# Designing a nanobody against a Holdemania filiformis HAD hydrolase

The target was a family IIB HAD hydrolase from Holdemania filiformis.

Target sequence, possibly one domain of the protein: MKAQIEKETKVMIKGIVMDLDQTLLHNDKQISRYTLQVLEQAKRQGLTLFFATGRSVMRIENYRRQVHPEGLICLNGGLNLWQGQRVSQYPLNPSLVKSVVERLNGLSGCRLTLTYADTIFTNDPQTRHDDPIYHRADLPGCPMDSVLKISINLDSDQEAAWLNSLDCTCLANAHEPGYYVLVSSVVSKLTGARDLCRRCGLDLSELAVFGDDFNDLPLLQNCGIGIAVMNAHPEVKAAASQTCFSNEQDGPAHWIAEVLLKEKPEF

Starting nanobody, numbered sequentially rather than by an antibody scheme: QLQLVESGGGLVQAGGSLRLSCTASGSTVRSGWFRQGPGKEREFVAYIWTDNGNAYYADSVKGRFTISRDNAKNTLYLQMNSLKSEDTAVYYCAAAKSILGPFNVWGKGTRVTVSS

Backbone model:
């Protein structure tokens, strides 16, 4: 238990920043009814809600419609929106994008996806022509100067060392072998939070932040209260000032209800 | 490509002290120590941010171990005091090259044995 959070100096929390996968979402990628009710009550009590995710805006629309957060930190801070308006974005270096496409497009056992602010192109032949989110395209012909994220699926790890050598952030997923994400090295969820706080008049010290993974470290360590879910990596829990129950146990919602809400929802 | 070389492992009596070093061949954003004891999974020990020196520890070593960094020498240290038999492990230096990423560069390890 983190008794340090009960220090004499209290922080007035005015905003809540929530990671999605493995934090707000259950493992089945759903938000529980209890969590939705807690978040609705938080909004009624004047708290500002933010999502902070590695996903694109297109990949979170279902959650956005359920929660109606005021701020969106997407693509790990590569694209940041306040009330539907773009506040900032941080594309990859165009020469780097060109190098990745030239080397990996057409490589056997490799699929590429280029994510833009409002469009996603892929060379994956299994993507249906009428897919509502992903559009098959000839990637060398796509714009190179506005790519916010590259997603890469490798059947083998022979290109993994090269990807990790690139002058950008390369993220691997331990639960999805062969999957890599590239974003600009200047991008972080903290970068996005700063941009949105500046836009909406909040300080980072007024944010409660929930996360589970390494991409959450900058937020957990630099905001008013950093809370790691119980399922978070040990390194991530070490960076947080508190822990809450796991994502499967609605940990963020229980913490919000117990710590921030004056009137808890009837459940 | 970034390489990490550990040194300073050895045999030490319970209650004693030992200092591990790790030299990096290039820049890092975060660096730290992990360990793997006999029959156990590799576990987190401590890490430190290169830019501000903020350090974080596993509960099992808080108060006994101190992580530090000499940025001029690009060298990471782990001062281990009040050693216990449970601290016996191969200690690995690890680094993250990006703010968002995991520890994705690893040294080959240095063995620490704590005898009673």
């Amino acid at each position: 238990m983190k008794a340090q959070i009960e220090k004499e100096t209290k922080v007035m929390i005015k905003g809540i920043v929530m990671d999605l996968d493995q934090t707000l979402l259950h493992n089945d990628k759903q938000i529980s009814r209890y969590t939705l009710q807690v978040l609705e009550q938080a909004k009624r009590q004047g708290l500002t809600l933010f999502f902070a995710t590695g996903r694109s805006v297109m990949r979170i629309e279902n959650y956005r419609r359920q929660v109606h957060p005021e701020g969106l930190i997407c693509l790990n801070g590569g694209l940041n929106l306040w009330q539907g308006q773009r506040v900032s974005q941080y594309p990859l270096n165009p020469s780097l994008v060109k190098s990745v496409v030239e080397r990996l497009n057409g490589l056997s056992g490799c699929r590429l996806t280029l994510t833009y602010a409002d469009t996603i192109f892929t060379n994956d032949p299994q993507t249906r022509h009428d897919d509502p989110i992903y559009h098959r395209a000839d990637l060398p012909g796509c714009p190179m100067d506005s790519v916010l994220k590259i997603s890469i699926n490798l059947d083998s790890d022979q290109e993994a060392a090269w990807l990790n050598s690139l002058d950008c952030t390369c993220l691997a997923n331990a639960h999805e072998p062969g999957y890599y994400v590239l974003v600009s090295s200047v991008v972080s969820k903290l970068t996005g939070a700063r941009d949105l706080c500046r836009r909406c008049g909040l300080d980072l010290s007024e944010l409660a932040v929930f996360g589970d993974d390494f991409n959450d470290l900058p937020l957990l360590q630099n905001c008013g209260i950093g809370i790691a879910v119980m399922n978070a990596h040990p390194e991530v829990k070490a960076a947080a000032s508190q822990t809450c129950f796991s994502n499967e146990q609605d940990g963020p919602a229980h913490w919000i209800a117990e710590v921030l809400l004056k009137e808890k929802p009837e459940f | 490509q970034l390489q990490l070389v550990e040194s300073g492992g050895g045999l030490v009596q319970a209650g004693g002290s030992l200092r591990l070093s790790c030299t990096a061949s290039g820049s890092t954003v975060r660096s730290g120590w992990f360990r793997q004891g006999p029959g156990k999974e590799r576990e987190f020990v401590a890490y430190i941010w290169t830019d501000n020196g903020n350090a974080y520890y596993a509960d099992s070593v808080k108060g006994r171990f101190t992580i530090s960094r000499d940025n001029a020498k690009n060298t990471l240290y782990l001062q281990m005091n009040s050693l216990k038999s449970e601290d016996t492990a191969v200690y690995y230096c690890a680094a993250a090259k990006s703010i968002l990423g995991p520890f994705n560069v690893w040294g080959k390890g240095t063995r620490v044995t704590v005898s009673s």

All structures and binding effects described here were computed, not measured.

## Trial 1: Y56L

Against the target, Y56L made for a far worse predicted binder. The nanobody's Y56, just past the CDR2 loop, had rested against target Q221, A238 and A239, whereas the variant could not be placed reliably. Leucine is hydrophobic but shaped differently from a flat ring, and may have fitted this patch poorly. The starting design remained the template, the best design so far.

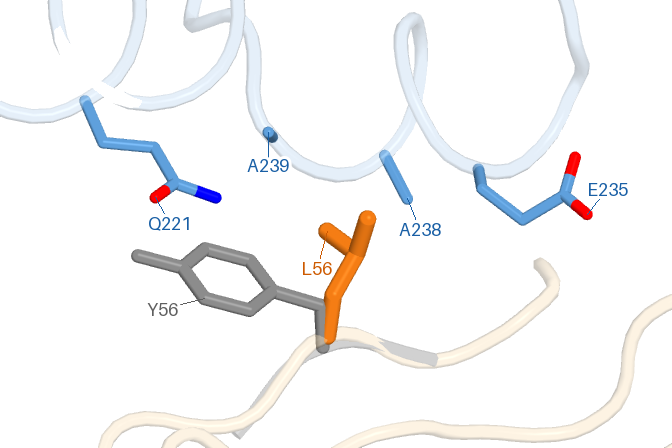
Y56L laid onto the earlier design's pose, with the old side chain gray, the new one orange, and target Q221, E235, A238 and A239 blue. Throughout, dashed lines are the polar contacts of just the one model drawn; the discussion ignores those that don't recur across predictions.

## Trial 2: P102Q

Carrying P102Q, the binder formed a stronger predicted interaction than the template did. Both side chains at this CDR3 position lay against target F214, and binder L100 lost its contact with target T169, so the contacts did not explain the gain. Replacing proline frees the backbone and adds a polar amide, either of which might have helped. The variant became the template.

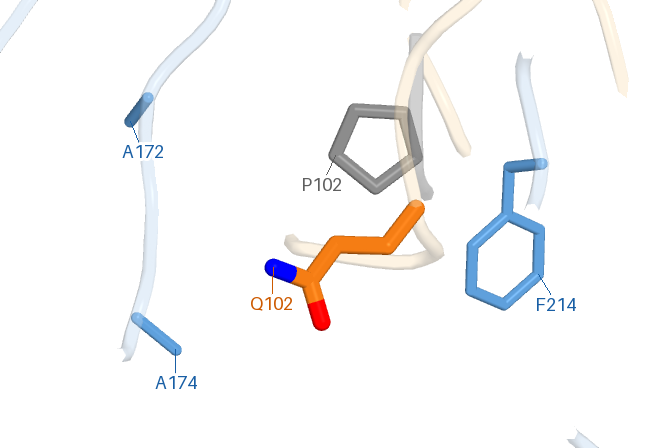
P102Q beside target A172, A174 and F214.

## Trial 3: I99Y

In the I99Y variant, predicted recognition of the target was far poorer. Binder I99, in CDR3, had contacted target P218 in the starting design. With tyrosine, no convincing binding arrangement emerged, perhaps because the long, rigid side chain needed more room than the site offered. I99 was kept.

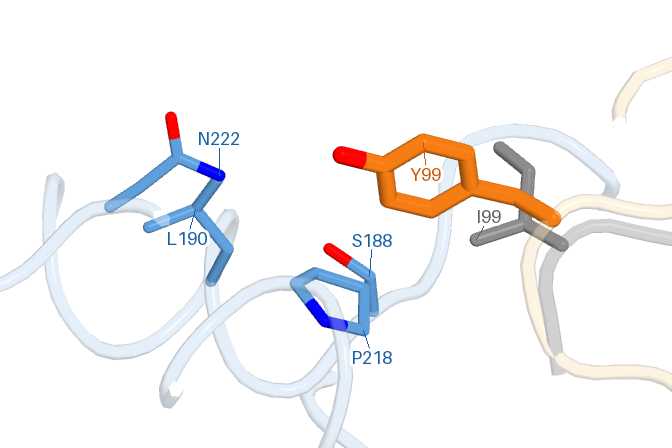
I99Y with target S188, L190, P218 and N222.

## Trial 4: R30Y

Engineered into the template, R30Y greatly loosened predicted binding. R30, in the binder's CDR1, had leaned on target L217, and the variant had no dependable pose. Arginine can lay its flexible hydrocarbon stem against a leucine while keeping its charge in water, something a ring may have been unable to imitate. The substitution was dropped.

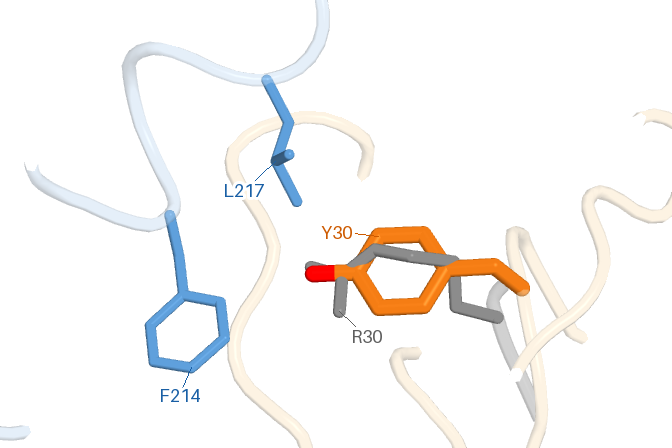
R30Y near target F214 and L217.

## Trial 5: N54K and L100I

The takeaway for N54K with L100I was that predicted binding improved. Binder position 54, in CDR2, made no consistent target contact before or after. In CDR3, I100 kept leucine's contacts with target N76, L171, S188 and N215 and added T169, which binder S98 now reached too.

Isoleucine branches closer to the backbone and may have seated the loop better, although neither substitution was tested alone. Both entered the template alongside Q102.

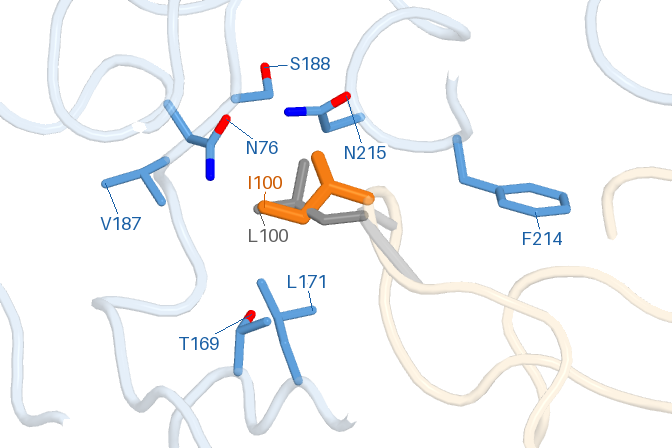
L100I among target N76, T169, L171, S188 and N215.

## Trial 6: W49N and K54Y

Against the template, W49N with K54Y was predicted to give a much poorer binder. W49, in the binder's CDR2, had covered target L217 and Q221 and hydrogen-bonded to Q221, while K54 had no regular partner. The variant's position on the target was uncertain. Asparagine can form hydrogen bonds but lacks tryptophan's broad surface, a plausible cause that could not be separated from K54Y. Neither was kept.

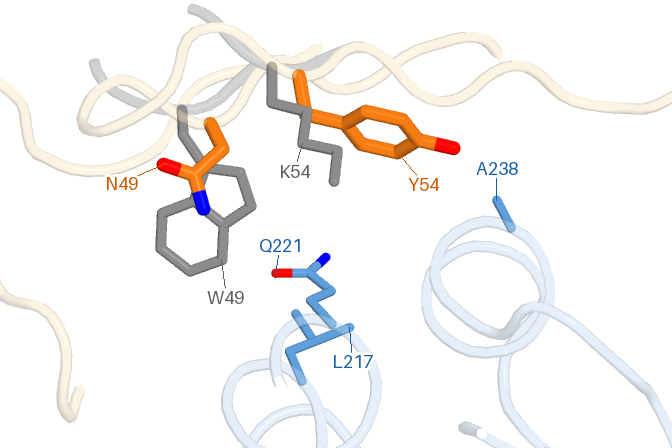
W49N and K54Y laid onto the earlier design's pose, with target L217, Q221 and A238.

## Trial 7: R30I

R30I made for a far worse binder in the predictions. A hydrophobic residue might seem a natural partner for target L217, which binder R30 had contacted, yet no trustworthy complex resulted. Together with R30Y, this suggested that arginine's reach, flexibility or charge mattered beyond simple nonpolar contact. R30 stayed.

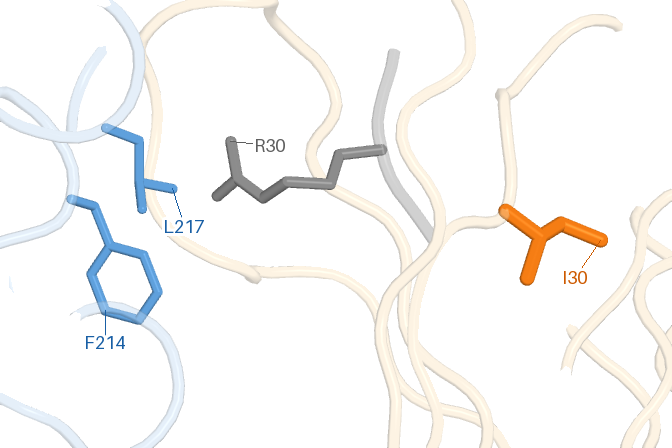
R30I laid onto the earlier design's pose, with target F214 and L217.

## Trial 8: Y47R

With Y47R, the binder's modelled interaction was much weaker than the template's. Binder Y47, on the strand leading into CDR2, had lain against target E235 and hydrogen-bonded to its backbone and to Q221. Arginine could in principle pair with the glutamate, but the variant could not be positioned with confidence. A complementary charge apparently did not replace the ring and its hydroxyl, and Y47 was retained.

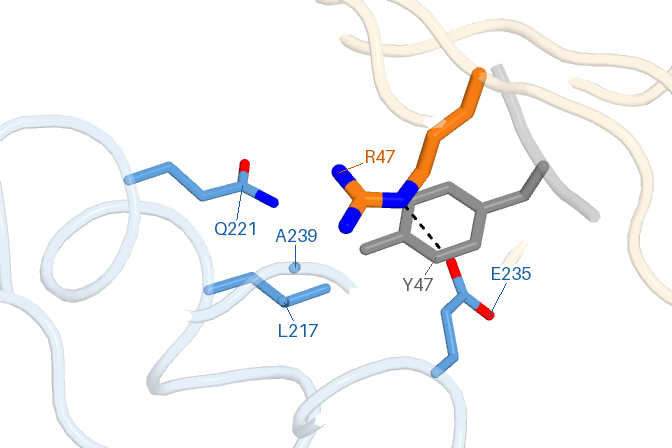
Y47R with target L217, Q221, E235 and A239.

## Trial 9: K54L and I99F

In the variant with K54L and I99F, computed recognition was far poorer. In the template, binder K54 had no lasting contact and I99 only grazed target F214 and P218, so the contacts did little to explain why no reliable complex emerged. The resemblance to I99Y suggested that position 99 tolerated aromatic rings badly, though K54L could have contributed. Both were discarded.

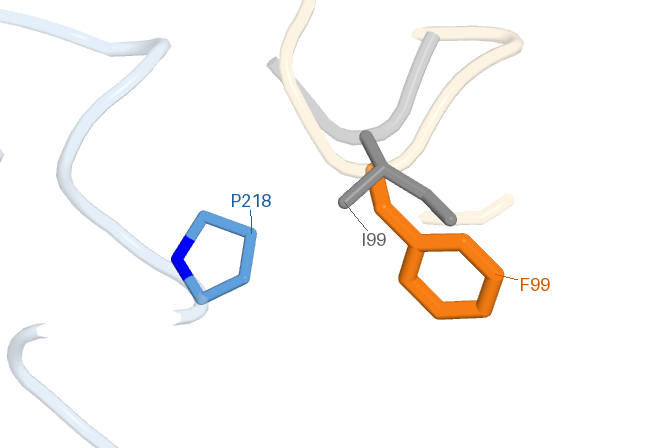
I99F next to target P218.

## Trial 10: Q102L

Introducing Q102L sharply loosened predicted binding. In the current template, binder Q102 both touched target F214 and hydrogen-bonded to the backbone of A172. Leucine preserved the F214 contact but had no polar group to make that bond. This suggested that the site rewarded a polar tip as well as packing, and Q102 stayed.

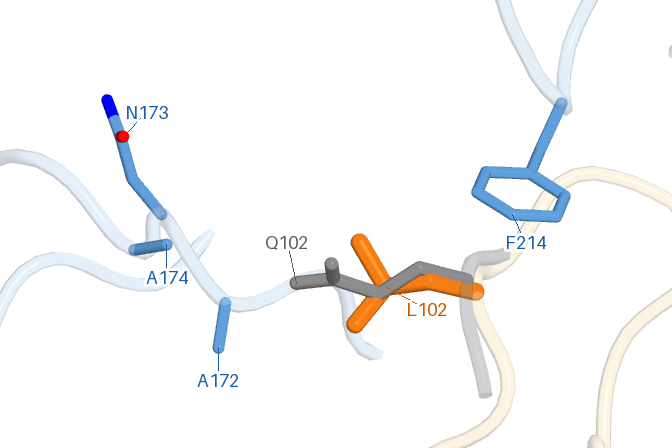
Q102L with target A172, N173, A174 and F214.

## Trial 11: Q102Y and F103L

For Q102Y with F103L, the takeaway was a large deterioration in predicted binding. Binder Y102 contacted target A172 and F214 but lacked glutamine's hydrogen bond. Next to it in CDR3, L103 gave up phenylalanine's contact with F214 and merely brushed target E235. Losing either the hydrogen bond or the contact between aromatic rings could have been responsible. The template was unchanged.

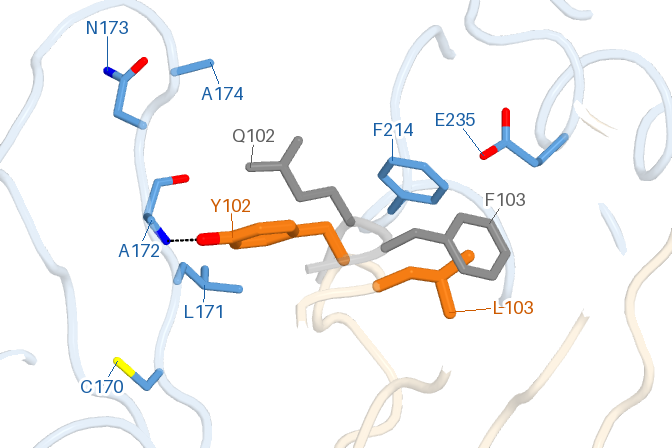
Q102Y and F103L with target A172, N173, A174, F214 and E235.

## Trial 12: K97R

Against the template, K97R was predicted to leave binding about the same. At this CDR3 position, lysine and arginine each made only glancing contact with target N164. Exchanging one long, positive side chain for another probably changed little at so peripheral a site. The template kept K97.

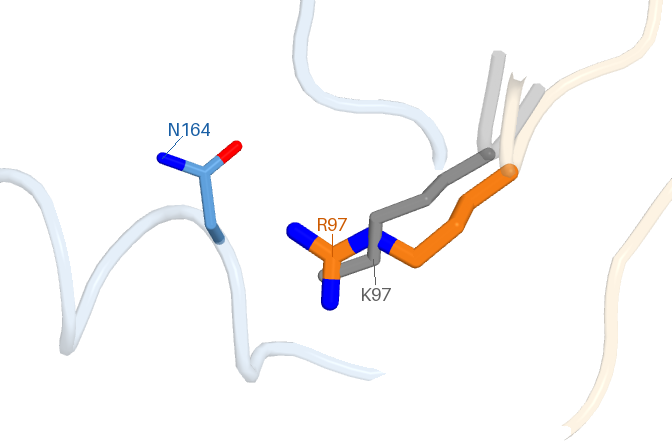
K97R beside target N164.

## Trial 13: Y56I

Y56I made for a better predicted binder. Binder I56 kept tyrosine's contacts with target A238 and A239 but no longer reached Q221. That glutamine also lost its hydrogen bond with binder Y47 and its packing with W49, so added contacts did not explain the gain.

Smaller size alone was an unlikely reason, since leucine had fared so badly here. Isoleucine's branching suits a β-strand and may have matched the two helical alanines better, although Y56L had been tried on a different template. I56 was carried forward.

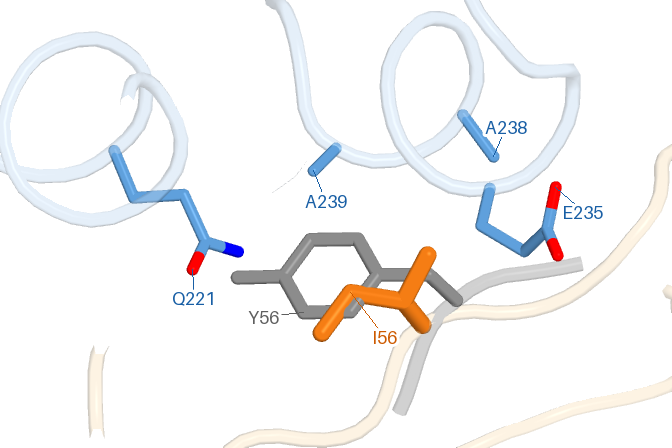
Y56I with target Q221, E235, A238 and A239.

## Trial 14: I56Y and I100F

Carrying I56Y and I100F, the binder formed a far weaker predicted interaction, with no well-defined pose. Binder I56 had contacted target A238 and A239. I100 had nestled among target N76, T169, L171, S188 and N215, its backbone hydrogen-bonded to that of N215.

I56Y simply restored the previous template, which had a defined pose, so the loss of that pose pointed to I100F. The ring was probably too bulky for such a closely surrounded position. Both isoleucines stayed.

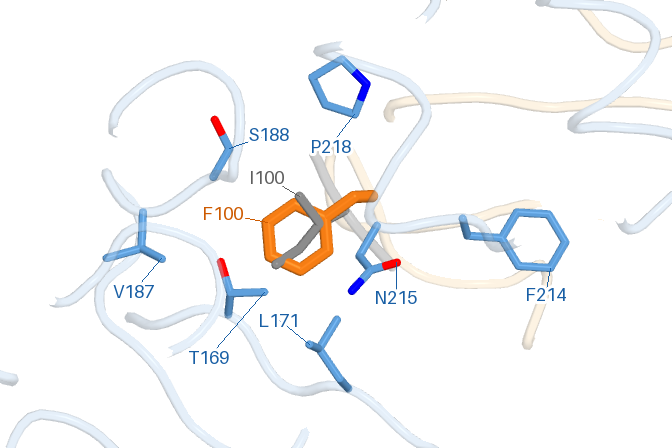
I100F among target T169, L171, V187, S188 and N215.

## Trial 15: Q102W and F103W

With Q102W and F103W, predicted recognition was much poorer. Both tryptophans kept contact with target F214. Binder W102 also reached target A174 and H233 and hydrogen-bonded to D213, while W103 hydrogen-bonded to E235. However, the backbone hydrogen bond between binder I100 and target N215 disappeared. The large rings may have gained their contacts by shifting CDR3 out of a better position. Neither was adopted.

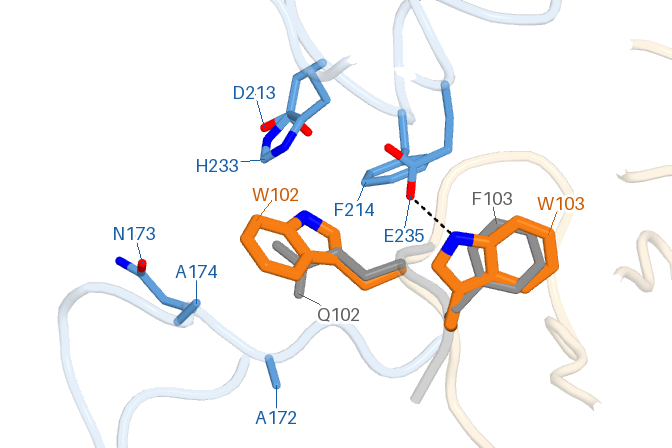
Q102W and F103W with target A174, D213, F214, H233 and E235.

## Trial 16: Y47Q and I99N

Built into the template, Y47Q and I99N greatly loosened modelled binding. Binder Q47 kept the hydrogen bond to the backbone of target E235 but lost tyrosine's packing there. N99, like I99, only skimmed the target around F214 and P218.

Elsewhere, target Q221 hydrogen-bonded to binder K54 in place of W49, binder I100 traded target N76 for P218, and F103 left target F214. The interface seemed to have shifted, though neither substitution could be singled out as the cause. The template stood.

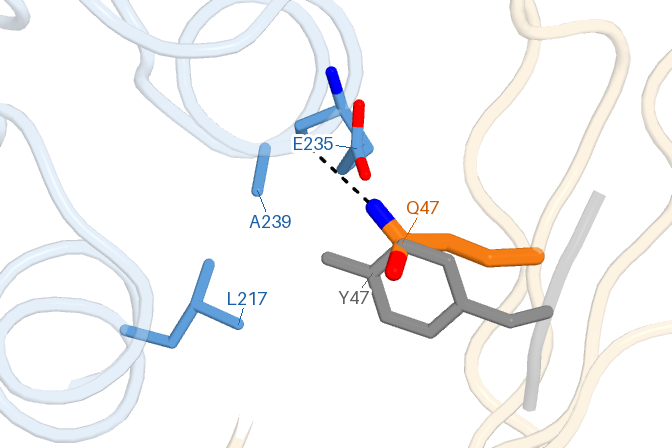
Y47Q with target L217, E235 and A239.

## The final design

The best design came from trial 13 and carried N54K, Y56I, L100I and P102Q. It was predicted to bind far better than the starting nanobody, and its interface was modelled with confidence.

Final sequence: QLQLVESGGGLVQAGGSLRLSCTASGSTVRSGWFRQGPGKEREFVAYIWTDNGKAIYADSVKGRFTISRDNAKNTLYLQMNSLKSEDTAVYYCAAAKSIIGQFNVWGKGTRVTVSS

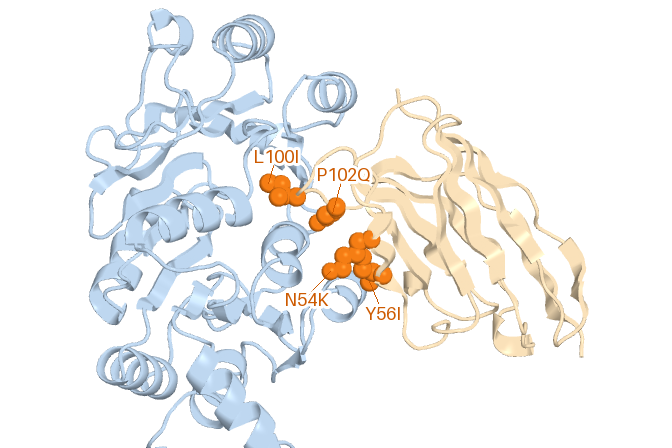
The final complex, with the target pale blue, the binder pale orange and the side chains that differ from the start as orange spheres.

## What this target wants from a binder

The predictions favored a CDR3 anchored by a branched aliphatic residue, I100, seated among target N76, T169, L171, S188 and N215 and bonded backbone to backbone with N215. Against target F214, they favored glutamine at binder position 102 over proline or leucine. F103 shared that surface, and its replacements, tested only in pairs, fared badly.

Along the target's helices, the favored binder placed R30 on L217, the ring of Y47 on E235 and compact I56 on A238 and A239, with W49 touching L217 and hydrogen-bonding to Q221. Framework residues F34 and F44 added contacts around target E235 but were never varied. At the edges of the final interface, binder K54 met target Q221, S98 met T169, and K97 bonded to the backbone of N164. Arginine had been tolerated at 97.

The predictions argued against aromatic rings at binder positions 99 and 100, tyrosine or isoleucine at 30, arginine at 47 and leucine at 56. Paired substitutions that removed the ring at 47 or 49, or put one at 102, were also disfavored. Overall, side-chain shape and a well-seated CDR3 appeared to matter more than extra bulk or extra contacts.